The target is an HdeA/HdeB family protein from Pseudomonadota.

Target sequence: MKRIAIASALALVGAVSTAQAATWRFDDAAYVTCREAHAMQPQARIELANFLAEHSARRHGIVIPEDTRGGELGLLVRGGCTLAPDAYLFTVIDRAIIAQQDKLPKR

Starting minibinder sequence: SEELRELIDRFTNALEKYLRDNGAEPEVRLEVKNIAKFPEFGDEDRKAAKAALLVILPELKEEVKNSGYDELKELVEEVKKALKAM

Structure prediction before any mutation:
Amino acid sequence: MKRIAIASALALVGAVSTAQAATWRFDDAAYVTCREAHAMQPQARIELANFLAEHSARRHGIVIPEDTRGGELGLLVRGGCTLAPDAYLFTVIDRAIIAQQDKLPKR
Amino acid sequence: SEELRELIDRFTNALEKYLRDNGAEPEVRLEVKNIAKFPEFGDEDRKAAKAALLVILPELKEEVKNSGYDELKELVEEVKKALKAM
Repeated sequence: MKRIAIASALALVGAVSTAQAATWRFDDAAYVTCREAHAMQPQARIELANFLAEHSARRHGIVIPEDTRGGELGLLVRGGCTLAPDAYLFTVIDRAIIAQQDKLPKR
Repeated sequence: SEELRELIDRFTNALEKYLRDNGAEPEVRLEVKNIAKFPEFGDEDRKAAKAALLVILPELKEEVKNSGYDELKELVEEVKKALKAM
């Protein structure tokens, strides 16, 4: 017997970009290209990138320090997107995290 | 510089040929054309692209080391050296 506790929920739509993350669904976020992300408003772009980076970090067992980009990681993401604007942003973020994972805290 | 532009053009032409000869999808070859624009990037984009290329070039070196594409192998090292000198 499956017990679905439904909970929920209901996320409230987040108040809009208050300090909490936007309510992205991964299936929607993962197909945003670098070119599309660059056209977004800067704050929305940052929230999208942080959402995607958290998903990649969890899959690789690492922690991304709570700051905007962690320096080299942000530089690599910007560089990958500059070289490949039609790549999915998640792919660029995931590769950048893999390239830096030995320098990032483990969970 | 004109020397960097010429080097990047030779590199991207050699890389595109390698990818075409080895069955890369057209969209991958289009990404190589974006690398050819590297000399025209603004300063911040160029700094970021340099960092990304320095991650990619060692992987490309391993990919092509036994390939018989001698010019591409040489150009990978020359580009890496030029980027580190920037």

Every structure here, and every verdict on binding, is computed rather than measured.

In round 1, A48→E yields a binder predicted to grip the target far less firmly than the starting design, which is the first baseline. A48, on binder helix 3, rests against target L75 and R78. The glutamate variant cannot be placed reliably on the target, so its contacts are unknown, but a longer, charged side chain may simply not fit. The edit is dropped.

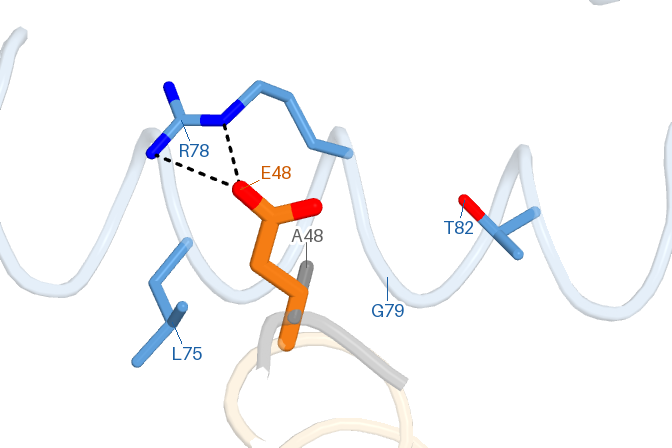
A48→E beside target L75, R78, G79 and T82, with the old side chain gray, the new one orange and target residues blue. Only one of the repeated predictions is pictured each time, with dashes for its possible hydrogen bonds; the text counts only contacts that most of the models share.

With A52→F in round 2, predicted binding goes up. The helix 3 alanine touches only target G79, whereas phenylalanine, in a shifted pose, reaches G79, G80, L83 and R95. Glycines have no side chain, so these two probably leave a hollow on the target helix that a flat ring can fill. This variant becomes the baseline.

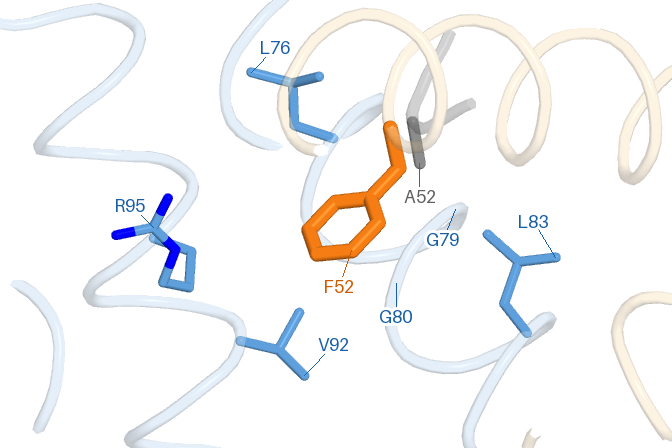
A52→F among target L76, G79, G80, L83, V92 and R95.

Round 3's variant, A48→E/E59→D, shows a large loss of predicted affinity. On helix 3, D59 keeps the salt bridge that E59 now makes with target R95. Binder E48 still touches target L75 and R78 and forms a salt bridge with R78, but binder D45 loses its own bridge to that arginine. Round 1 makes E48 the likelier cause. Neither edit is kept.

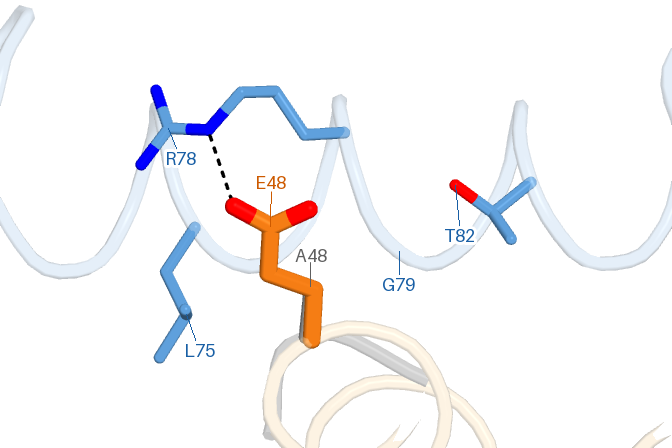
A48→E with target L75, R78, G79 and T82.

The bottom line on F41→I/E59→D in round 4 is poorer predicted binding. F41, in a binder loop, lies against target T82 and L83; isoleucine reaches only T82, and the pose moves. Binder D59 again pairs with target R95. The missing leucine contact is a plausible cause, though neither edit is tested alone. The baseline stands.

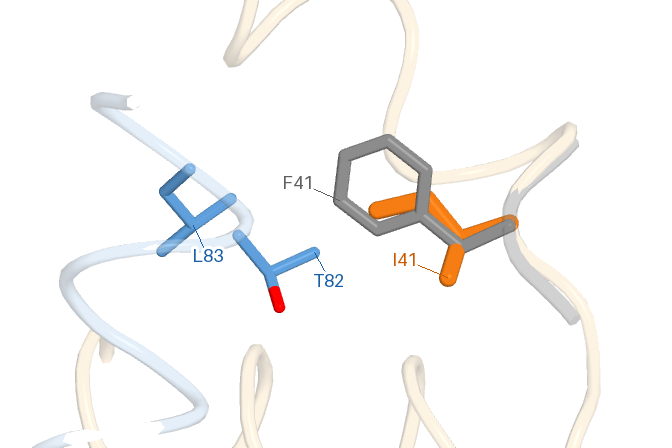
F41→I near target T82 and L83, with the old binder overlaid on the new pose.

Benchmarked against the baseline, round 5's A48→K ranks far lower for predicted binding. The alanine's fit against target L75 and R78 gives way to a complex too uncertain to interpret. Both charges now fare badly here, which suggests a problem of size or of burying any charge. A48 stays.

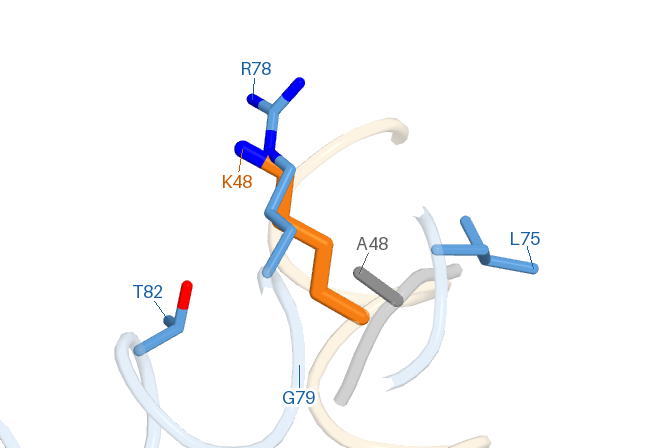
A48→K overlaid on the earlier pose, with target L75, R78, G79 and T82.

In round 6, L30→R/E31→V yields a binder expected to hold the target more firmly. On binder helix 2, L30 has no stable partner, while R30 forms a salt bridge with target D86. Binder V31 keeps the contact with target A84 but gives up the glutamate's hydrogen bond to the A87 backbone. The pose shifts, so that binder N34 meets target L83 and hydrogen-bonds to its backbone, while binder F52 loses touch with L83. This round alone cannot divide the credit, and both edits enter the baseline.

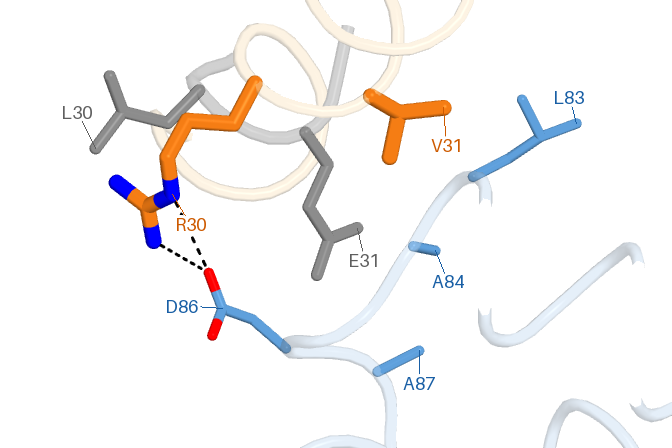
L30→R/E31→V with target L83, A84, D86 and A87.

With F41→Y in round 7, predicted binding stays about where it is. Tyrosine covers target T82 and L83 as phenylalanine does, so the loop seems to tolerate the added hydroxyl. Elsewhere, binder F52 regains target L83 and binder V55 loses target L76. The baseline keeps F41.

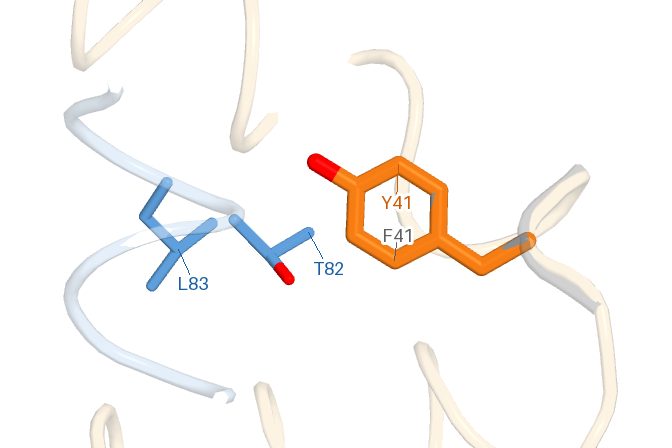
F41→Y near target T82 and L83, with the old binder overlaid on the new pose.

Round 8's variant, V55→H, loses predicted affinity. The helix 3 valine touches target L76 and A99, and histidine keeps only A99. Added contacts from binder I35 and F52 to target L83 do not make up for it. Round 7 loses the L76 contact at no evident cost, so the trouble may instead be a larger, polar ring on a nonpolar patch. V55 remains.

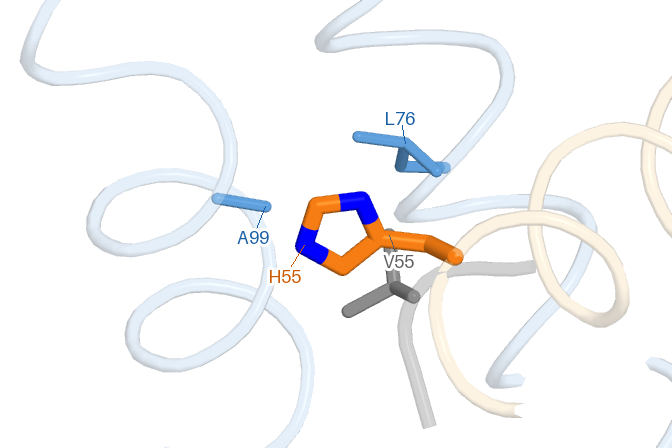
V55→H with target L76 and A99.

The verdict on V28→P in round 9 is that modelled binding is essentially unaffected. Neither residue at this helix 2 position makes lasting contact with the target. Proline often disrupts helices, but it may be tolerated here because it falls early in the helix. It is not adopted.

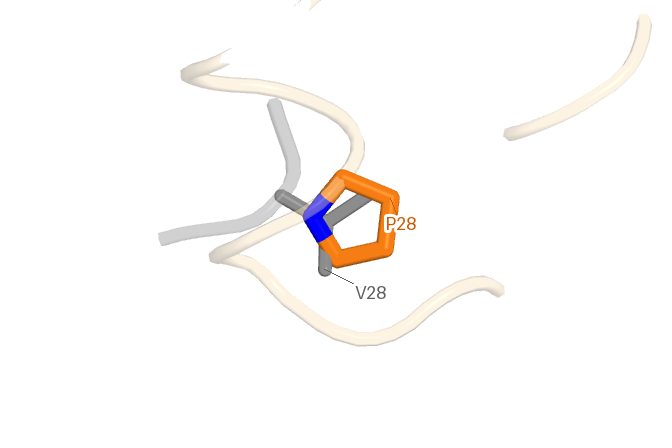
V28→P, with no target residue near enough to draw.

Set against the baseline, round 10's A48→R ranks far lower for computed binding. Arginine still touches target L75 and R78, but it puts a positive charge next to R78, and binder D45 loses its salt bridge there. Binder I35 picks up target L83 without rescuing the design. As in round 3, a long side chain at 48 appears to disturb the neighbouring ion pair. The edit is discarded.

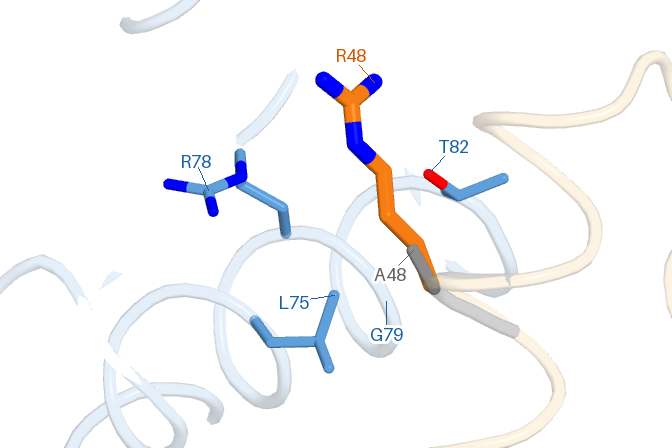
A48→R with target L75, R78, G79 and T82, the old binder overlaid on the new pose.

In round 11, F41→Y/P58→K yields a binder predicted to grip about as firmly as the baseline. Y41 again preserves the contacts with target T82 and L83, and position 58 on helix 3 has no settled partner as either proline or lysine. Binder F52 gains target L76 and L83, while binder V55 and L53 respectively lose them, an exchange that may even out. Neither edit is carried forward.

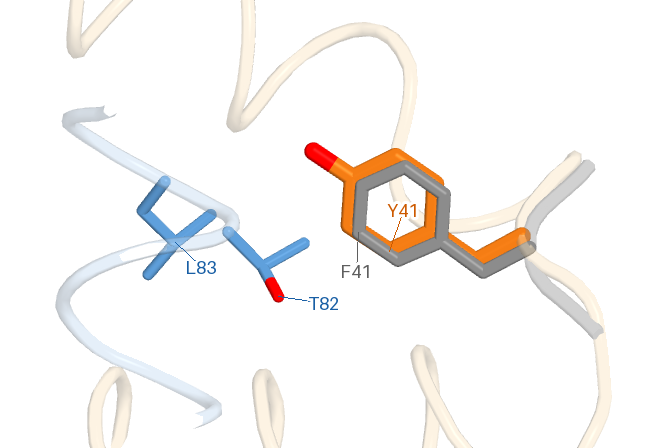
F41→Y with target T82 and L83.

With E40→S in round 12, predicted binding holds roughly steady. The pose moves, but neither glutamate nor serine at this helix 2 site engages the target consistently, so the charge looks dispensable. The baseline is unchanged.

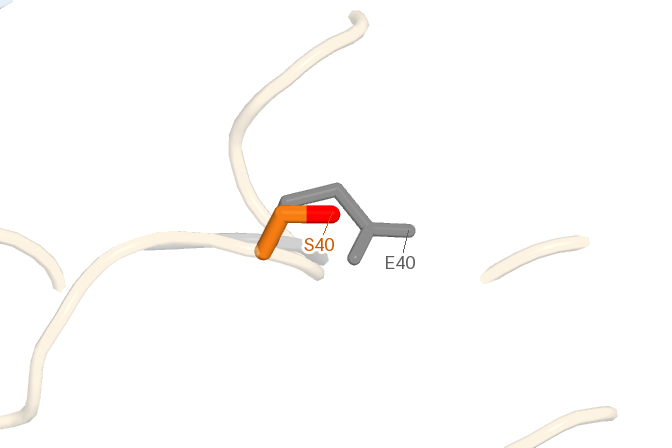
E40→S, with no target residue within drawing range.

Round 13's variant, N34→F/V55→W, shows a steep loss of predicted affinity. In the baseline, N34 on helix 2 hydrogen-bonds to the backbone of target L83, and binder V55 sits against target L76 and A99. No trustworthy arrangement emerges for the variant. A phenylalanine side chain cannot make that hydrogen bond, and tryptophan may be too bulky for the valine's site, so either or both could be responsible. Both are dropped.

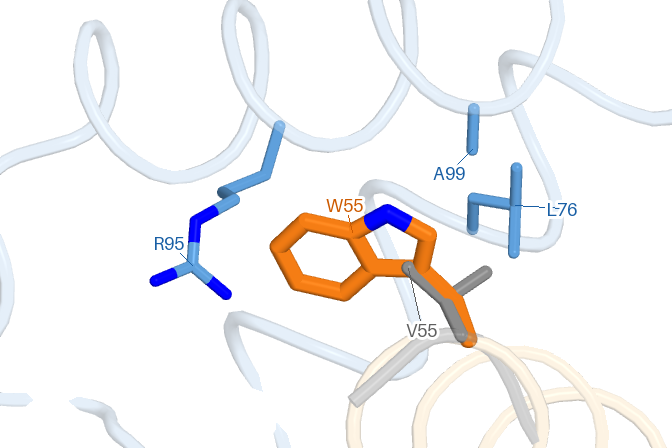
V55→W overlaid on the earlier pose, with target L76, R95 and A99.

The bottom line on R30→L in round 14 is little change in predicted binding. Restoring leucine reduces the salt bridge with target D86 to a glancing contact, and the pose shifts. Because this variant retains V31, it suggests that E31→V supplies most of the gain in round 6, however appealing the salt bridge looks. R30 stays in the baseline.

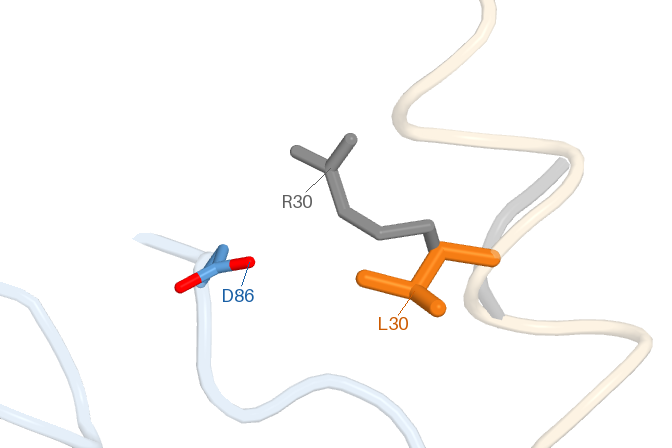
R30→L beside target D86.

Compared with the baseline, round 15's V55→A/I56→M ranks about equally for predicted binding. On helix 3, alanine only grazes the valine's partners, target L76 and A99, while methionine settles against target R95, which isoleucine hardly reaches. Binder I35 also gains target L83. These additions may offset a loss, or a small residue at 55 may cost little to begin with. The pair is not kept.

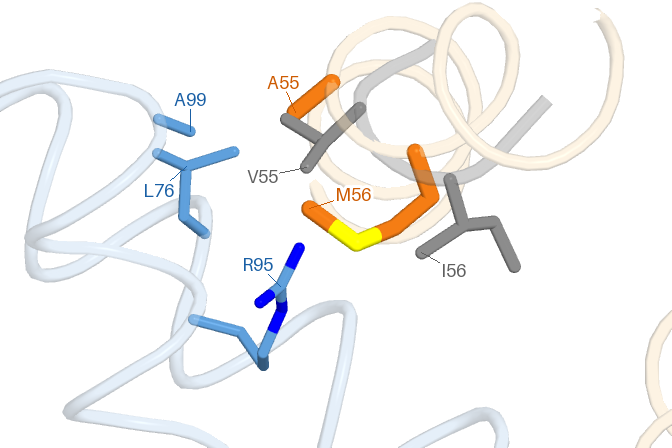
V55→A/I56→M with target L76, R95 and A99.

In round 16, E44→K yields a binder expected to hold the target about as firmly as before. The helix 3 glutamate just brushes target R78, whereas lysine lies against it. Neither the closer contact nor the reversed charge appears to matter much, and E44 remains.

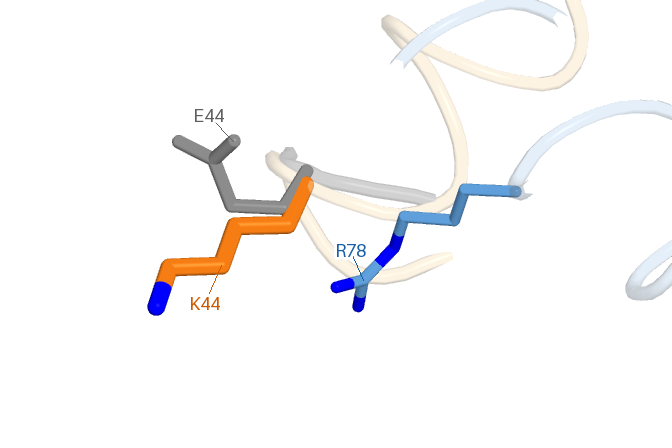
E44→K beside target R78.

With E44→D in round 17, predicted binding stays more or less put. Aspartate, like glutamate, makes only marginal contact with target R78. Together with the lysine result, this suggests that position 44 is peripheral. The edit is not adopted.

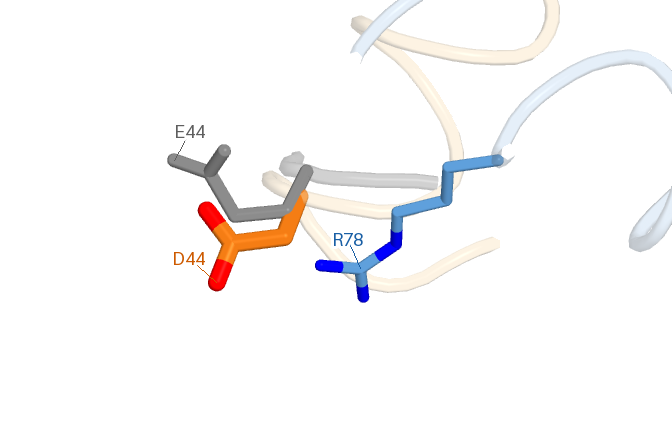
E44→D beside target R78.

The best design overall is the round 6 baseline, which carries L30→R/E31→V/A52→F. It is predicted to bind far better than the starting design, and its interface is modelled with confidence.

Final sequence: SEELRELIDRFTNALEKYLRDNGAEPEVRRVVKNIAKFPEFGDEDRKAAKAFLLVILPELKEEVKNSGYDELKELVEEVKKALKAM

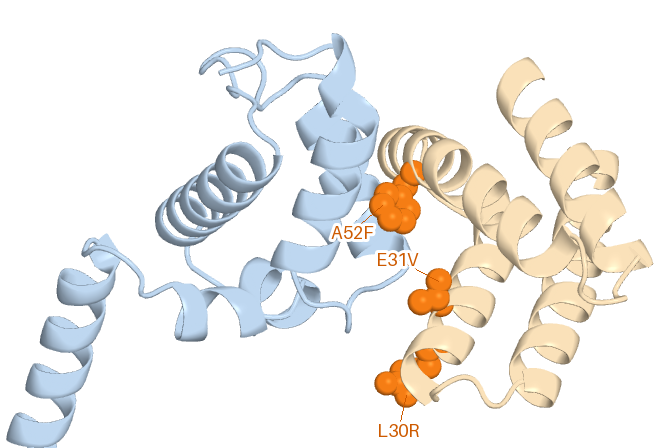
The whole final complex, with the target pale blue, the binder pale orange and the side chains that differ from the start as orange spheres.

For this target, the predictions favor a largely nonpolar face on binder helix 3, shaped to the target helix from L75 to L83. Binder position 52 does better with an aromatic ring over target G79 and G80, while position 48, one turn away, does best as alanine against target L75 and R78. Binder A49, A51 and L53 extend this face, and salt bridges from binder D45 to target R78 and from binder E59 to target R95 flank it, although no round tests any of these on its own.

Beyond that helix, the models favor valine over glutamate at binder 31, against target A84, and phenylalanine or tyrosine at binder 41, against target T82 and L83. Binder N34 is probably worth keeping for its hydrogen bond to the backbone of target L83. The substitutions tried at binder 28, 30, 40, 44 and 58 make little predicted difference.

The clearest thing to avoid is a long, charged side chain at binder 48, whatever its sign. The predictions also lean toward a small, nonpolar residue at binder 55: histidine fares worse on its own, and tryptophan far worse when paired with N34→F.